# Shaping a minibinder against a Pedobacter GLPGLI family protein

Let's begin with the surface our binder covered: a stretch of strands mixing greasy and charged side chains, bordered by loops, one of which presented two neighbouring aromatic residues. It belonged to our target, a GLPGLI family protein from Pedobacter.

Target sequence: MKKFILCFLFALAAYYSFAQNVTVGPSAKPLLKSVVKTSVQGSPYFNERYTSGKIKTASQKEFTINNLKYNLETQQLEYAENDQIYAIQDSVQSFTLVDSLGKENVFFKLNSENATGFYKIIADGKIALLKKYTVRKEENQDWYTKKTGTKNVQHQVYFTNQDGIIKNFIPSIKSINAVLADNKNQVMKFIKNEQLNPKQEDDLIRIFNFYNTLKQ

The starting design, a helical minibinder of 93 residues: GNEEAVRLITEGADALEDLGDFTPAEAEALRANARRYAAGMTPEMVAWLREKYAIVKAFLDNVGDPTIEQVIDVYSALDQMKRFLLELRARGQ

Predicted starting complex, target first:
Amino acid sequence: MKKFILCFLFALAAYYSFAQNVTVGPSAKPLLKSVVKTSVQGSPYFNERYTSGKIKTASQKEFTINNLKYNLETQQLEYAENDQIYAIQDSVQSFTLVDSLGKENVFFKLNSENATGFYKIIADGKIALLKKYTVRKEENQDWYTKKTGTKNVQHQVYFTNQDGIIKNFIPSIKSINAVLADNKNQVMKFIKNEQLNPKQEDDLIRIFNFYNTLKQ
Amino acid sequence: GNEEAVRLITEGADALEDLGDFTPAEAEALRANARRYAAGMTPEMVAWLREKYAIVKAFLDNVGDPTIEQVIDVYSALDQMKRFLLELRARGQ
């Protein structure tokens, strides 16, 4: 009787331990280790390795996660714990993720859309500048090495947000003149005087920050 | 024939410069020697470059609101054109 009860209690504790590993922290689903196909070149992740981050859910719960990845293919967050990989199932409102250079990146889900994905606010103000990281499988045509194949190609896609209206934005002098038209002359003078290149993200951020200082 | 290839190299360099993927010097090197580099192109390369340039041209001519897929198509076409034209130039030296 006592030996039988003790064996049952050990089995029950082991059973609960496995169940708790599936539901630790945010609501999450375990992933199979063999899900990643190795025949496709390029990483589908924002970072190739796990880094630290913080998650804020739509229900306002906050979690700190030491081993976090952003999967650009699925637009989901994944974390590693106890040799298991989990996909976060909670409705994430925002998160932070440290990149390979140690820089903190903050991401937001904007406009409660049916589509998955997150935006980075890289300049804020009257007209905000947003960036979305995406990955797309693309056929690589290399005329001179005769290599062909499918690659995961990461794209950084810019958007503007003005009064809640989000539009795609391809950085160029032409597009800046169109979007920032009400202060075009001041913006163009700033670009010229500071010798800014809109294709350099740091310079693009400076252009939008300058514009937004004009728009109290 | 070869006149289309010359035009595609020239207009491709212009588009890449306009969108900031080429420096003025990179674009001018291609424009100034476009006929020499065009001689190194096969008909399949010409057709391929025509397709990529058409994607970029359609975006440059359209003032509407593109979809994210259309923007990615433009970025992909620009990257592919840039790599092709730089390699074409390198082999035409």

All the structures and outcomes I'll describe were computed, so take them as likely but unverified predictions.

The binder's fourth helix lay along the target's strands and, with the third helix, met the target's loop residues W143, Y144 and I170. Every residue I number above 100 is the target's, and the rest are the binder's. Each trial started from the best design so far, which I'll call the template.

## Trial 1

We began with D to E at position 21 and M to V at position 45. Set against the template, this variant's predicted binding was indistinguishable.

Neither acid at loop position 21 made a lasting contact. In helix 3, M45 had rested against both W143 and Y144, while the shorter valine reached only W143. That loss appeared tolerable, and the template stayed.

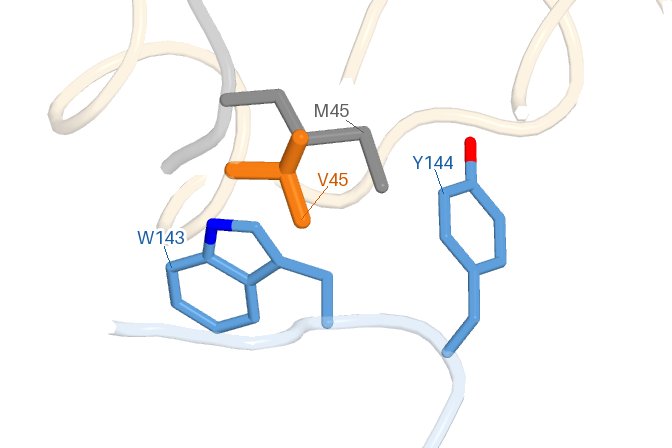
M to V at position 45 beside W143 and Y144, with the old side chain gray, the new one orange and target residues blue. In every panel, a dashed line is a polar contact in that particular model; the discussion ignores those that don't recur across predictions.

## Trial 2

Here's the takeaway for W to E at position 48 with I to F at position 68: modelled binding held steady.

E48 kept the tryptophan's contact with W143 but lost Q141. The binder's L49 and K52 also met W143, while E44 left it for K146. In helix 4, F68 retained K132, V157 and F159 and added A115 and T134. Gains and losses may have cancelled, and neither substitution was kept.

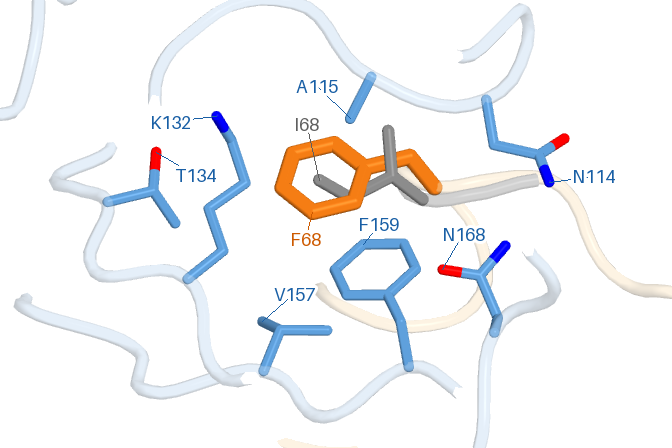
I to F at position 68, among target residues including K132, T134, V157 and F159.

## Trial 3

Y to M at position 75 was predicted to leave the binder as potent as the template.

The tyrosine, in helix 4, had leaned on V157 and I170, whereas methionine only grazed H155, Q156 and V157. Elsewhere, the binder's D21 formed a salt bridge with K199, and R83 no longer sat near the like-charged K151. The ring seemed dispensable, but the template stood.

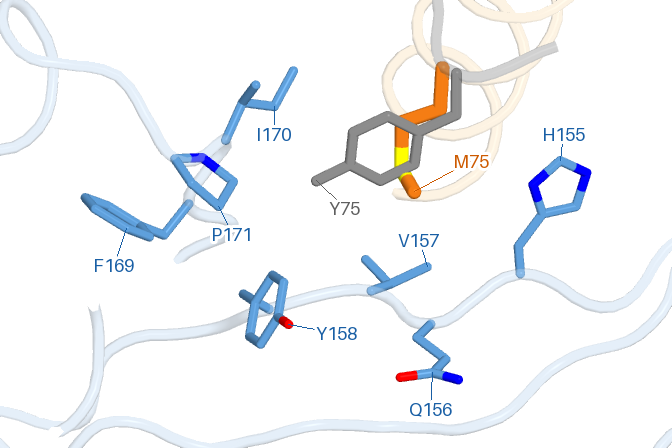
Y to M at position 75, near the target's H155, Q156, V157 and I170.

## Trial 4

After V to K at position 71, the computed interface was plausibly far less stable.

This helix 4 valine had nestled against N168 and I170. Lysine kept both, reached V157, and hydrogen-bonded to N168 and the backbone of Y158. Why didn't those extra contacts help? My inference is that confining a long, charged side chain there cost more than they repaid. Valine stayed.

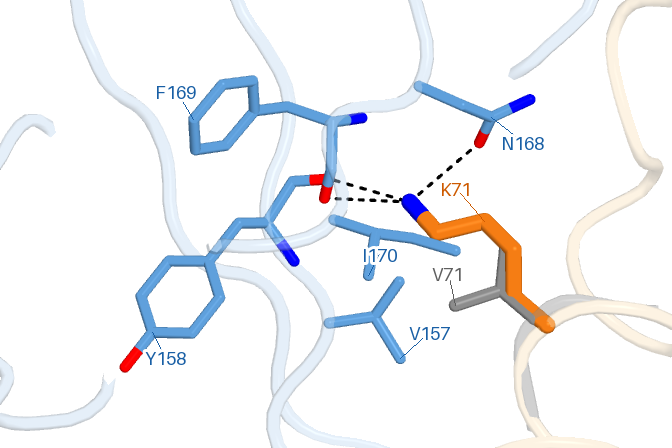
V to K at position 71, with the target's V157, Y158, N168 and I170.

## Trial 5

Next, L to D at position 19 and L to S at position 88 left predicted binding as it was.

In helix 1, position 19 traded a backbone hydrogen bond to K199 for a salt bridge. L88 had only brushed Y144, whereas serine sat against it and made a hydrogen bond. Meanwhile, the binder's Y75 lost V157 and I170, perhaps offsetting those polar gains. Neither substitution went forward.

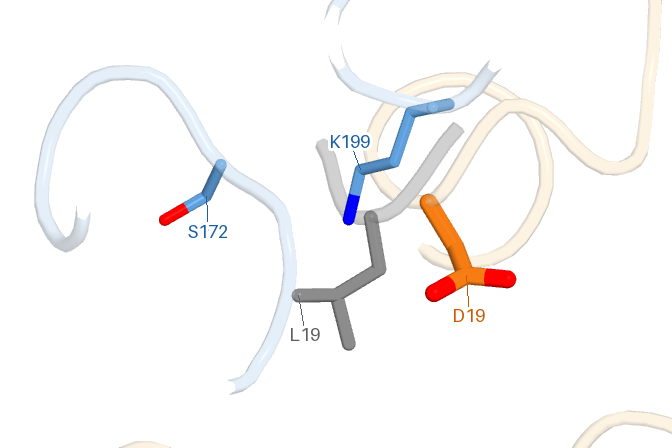
L to D at position 19, beside the target's S172 and K199.

## Trial 6

The variant with E to F at position 44 and E to L at position 87 was compared with the template, and its modelled binding was inferior.

F44 added Q141 and K146 to the existing W143 contact, while position 87 switched from Y144 to W143. The binder's M45 and F84 also lost Y144, and W48 lost Q141. Uncovering Y144 may have outweighed the added hydrophobic surface, though I can't blame either substitution alone. Both were dropped.

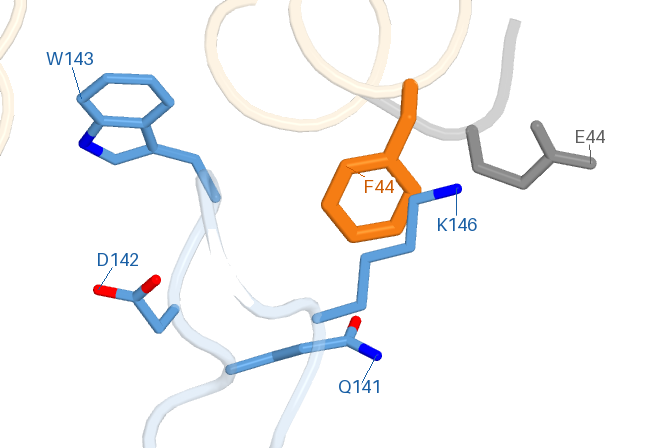
E to F at position 44, with the target's Q141, W143 and K146.

## Trial 7

The takeaway for P to V at position 66 was that expected binding held steady.

This loop residue hydrogen-bonded to N168 through the backbone, which valine could do too. Valine also pressed against N168, and the binder's V71 reached V157, but these additions apparently mattered little. Proline remained.

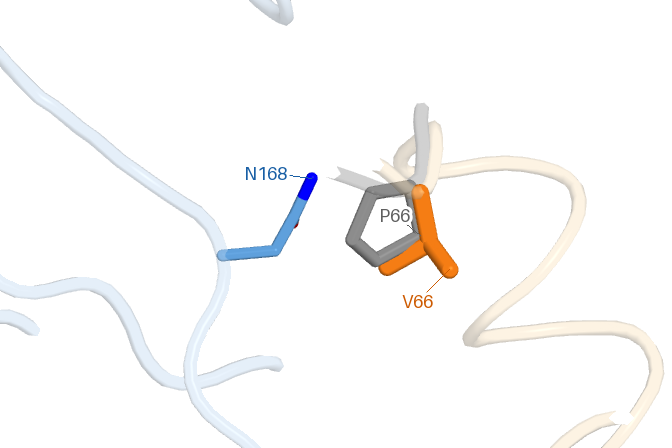
P to V at position 66, next to the target's N168.

## Trial 8

V to M at position 71 with Y to W at position 75 was predicted to render the binder far less potent than the template.

M71 added V157 and F169 to valine's partners. W75 gave up the tyrosine's V157 and I170 for P171 and K199, and the binder's D21 paired with K199. Enlarging two residues one helical turn apart may have crowded this patch, in keeping with the lysine result at 71. The pair was discarded.

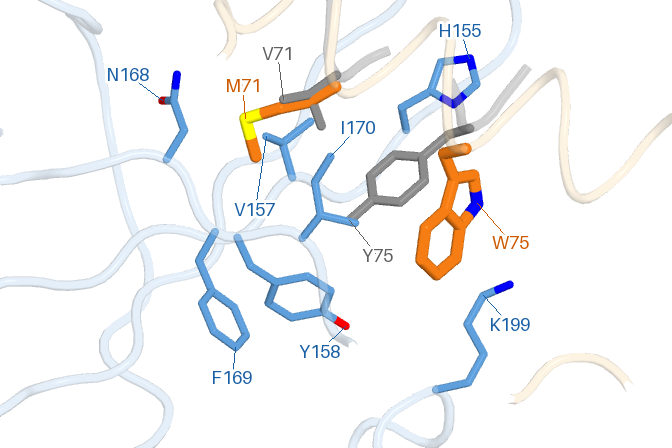
V to M at position 71 and Y to W at position 75, around the target's V157, N168, I170 and K199.

## Trial 9

With L to I at position 88, the modelled interface was plausibly as stable as before.

Isoleucine, late in helix 4, settled against Y144, which leucine had only skimmed. As in the serine variant, closer contact brought no evident benefit, perhaps because other binder residues already covered that ring. Leucine stayed.

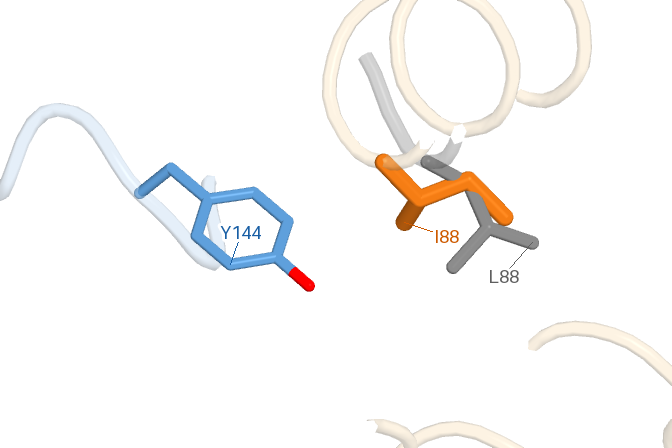
L to I at position 88, beside the target's Y144.

## Trial 10

E to R at position 51, together with I to T at position 68, left computed binding unchanged.

Position 51 had no consistent partner either way. T68 exchanged isoleucine's packing against K132, V157 and F159 for a hydrogen bond to N168. Having accommodated both a large ring and a small polar group, position 68 looked permissive. The template was retained.

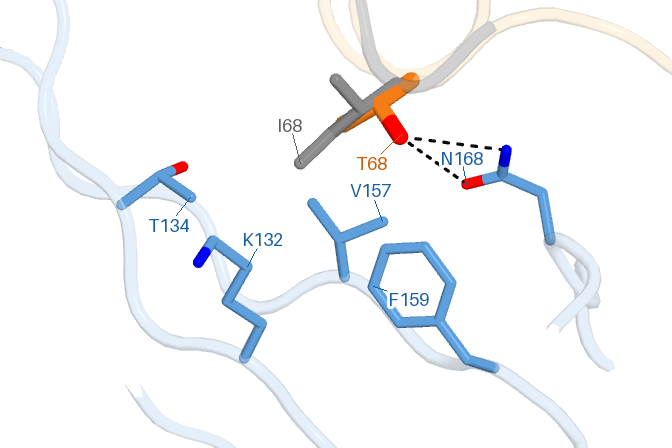
I to T at position 68, with the target's K132, V157, F159 and N168.

## Trial 11

We then set T to S at position 67 with R to Y at position 91 against the template, and predicted binding was indistinguishable.

Serine, like threonine, scarcely reached N168. Tyrosine, like arginine, lay against Y144, and both offer a flat group suited to an aromatic neighbour. The binder's E87 came near the like-charged D142 without an evident net penalty. Neither substitution was adopted.

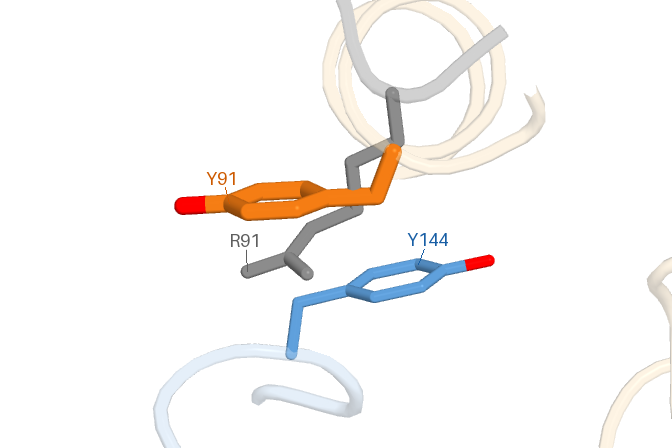
R to Y at position 91, beside the target's Y144.

## Trial 12

Here's the takeaway for D to E at position 18: predicted binding improved.

Neither acid, in helix 1, held a steady contact in this comparison. Nearby, the binder's D21 gained packing and a salt bridge with K199, and R83 was no longer close to K151. Similar changes had accompanied trial 3 without benefit, so the contacts don't fully explain this result. The E18 variant became the template.

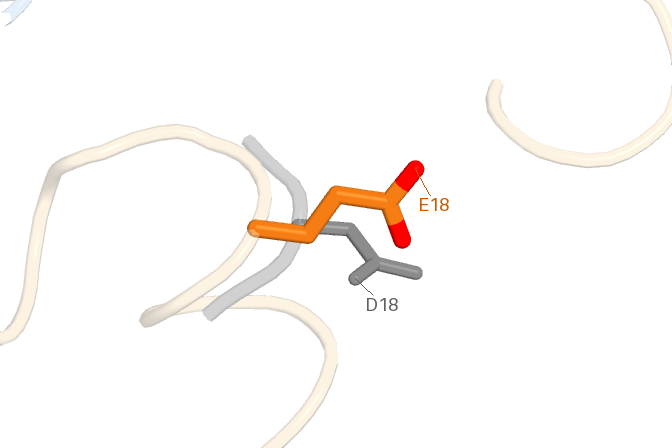
D to E at position 18, with no target residue near enough to draw.

## Trial 13

I to L at position 72 and Y to I at position 75 were predicted to make the binder more potent than the template.

L72 preserved the packing against R136 and H155 and added a backbone hydrogen bond to R136. I75 only lightly touched H155, Q156 and V157, while the binder's I68 gained contact with V157. Perhaps the pair let helix 4 sit more comfortably on the strands, though their contributions weren't separated. Both entered the template.

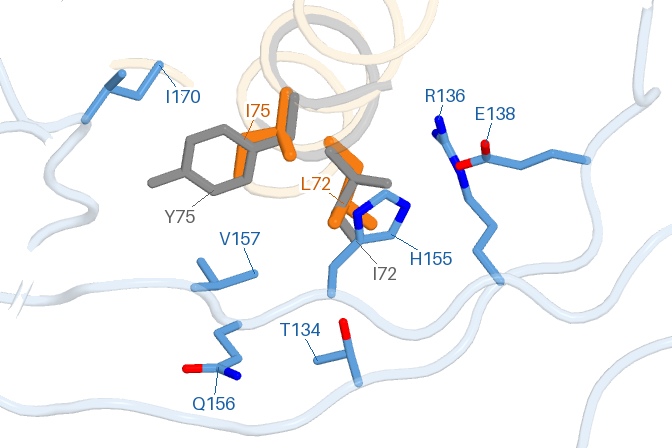
I to L at position 72 and Y to I at position 75, facing the target's R136, H155, Q156 and V157.

## Trial 14

After L to M at position 19 and V to S at position 71, the computed interface was plausibly more stable.

L19 had hovered at the edge of P171, S172 and K199, whereas methionine rested on S172. S71 kept I170 but released N168. The binder's P66 also met I170, and I68 lost V157. A small residue at 71 fitted the idea of limited room, although methionine could equally have supplied the gain. Both were carried forward.

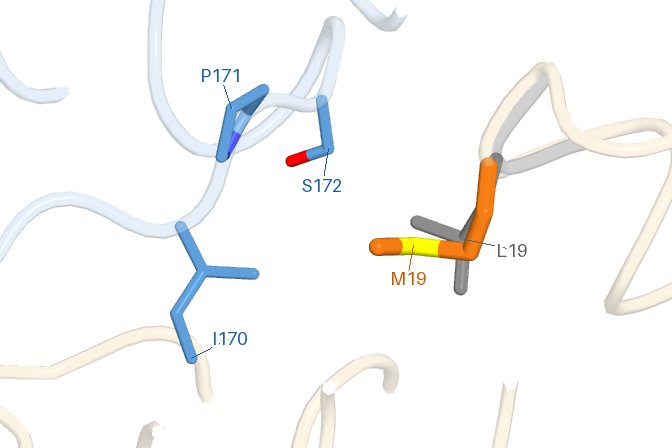
L to M at position 19, near the target's I170, P171 and S172.

## Trial 15

F to Y at position 59 with S to R at position 76 greatly weakened predicted binding.

Either ring at 59, in helix 3, lay against I170. S76 had hydrogen-bonded to E138. Arginine instead lay along E138 and bonded to the backbone of E139, bringing its positive charge close to the target's R136. Despite some new packing elsewhere, the binder's M45 lost Y144 and W48 lost Q141. I suspect repulsion and bulk at 76, but arginine wasn't tested alone. The template stood.

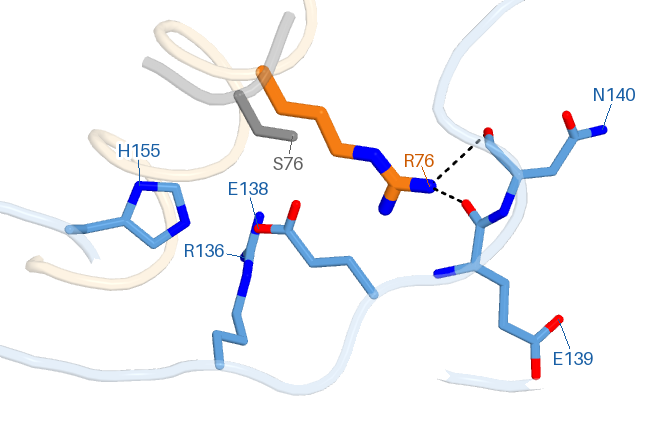
S to R at position 76, among the target's R136, E138 and E139.

## Trial 16

With F to R at position 59 and L to K at position 72, modelled binding was inferior to the template's.

R59 still reached I170, but brought a charge to a hydrophobic partner. K72 touched T134 and R136, losing H155 and the backbone hydrogen bond. Also gone were the template's salt bridge from E18 to K174 and its contacts from V63 to S175 and F84 to Y144. Either new positive charge could have been responsible, and neither was kept.

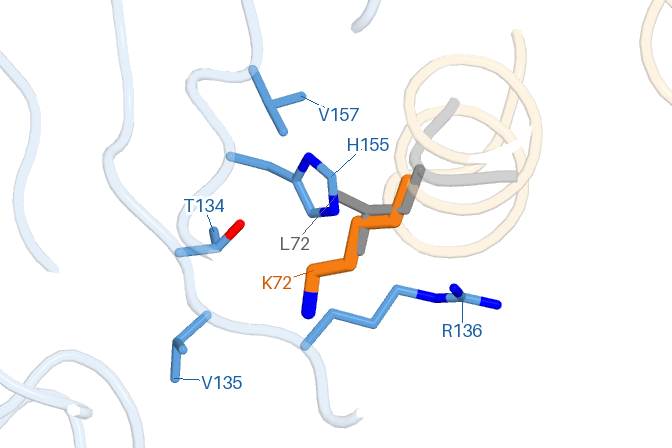
L to K at position 72, with the target's T134, R136 and H155.

## What this target wanted

The best design came from trial 14, with predicted binding far better than the start's and a confidently modelled interface. It carried E18, M19, S71, L72 and I75.

Its sequence: GNEEAVRLITEGADALEEMGDFTPAEAEALRANARRYAAGMTPEMVAWLREKYAIVKAFLDNVGDPTIEQSLDVISALDQMKRFLLELRARGQ

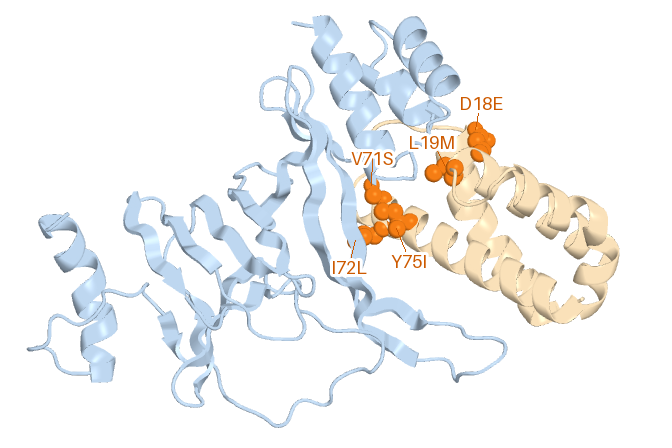
The whole final complex, with the target pale blue, the binder pale orange and side chains that differ from the start as orange spheres.

So what should you take home? Along the strands and beside I170, the predictions favored modest, uncharged side chains on helix 4: serine at 71, leucine at 72 against R136 and H155, isoleucine at 75, and serine at 76 bonding to E138. They favored acids opposite the target's positive charges, with E69 and D73 meeting R136, E18 meeting K174, and D21 meeting K199.

On the loops, the favored design supplied largely hydrophobic cover. F59, P66 and V74 surrounded I170, and M19 met S172. M45, W48 and F84 covered the W143 and Y144 pair, flanked by E44, E87 and R91. Positions 68 and 88 tolerated variety.

The predictions argued most directly against lysine at 71. From paired substitutions, they also disfavored added bulk at 71 and 75, positive charge at 72 or 76 near R136, and hydrophobic replacements for both acids at 44 and 87. Overall, they favored suitable size and charge over simply touching more of the target.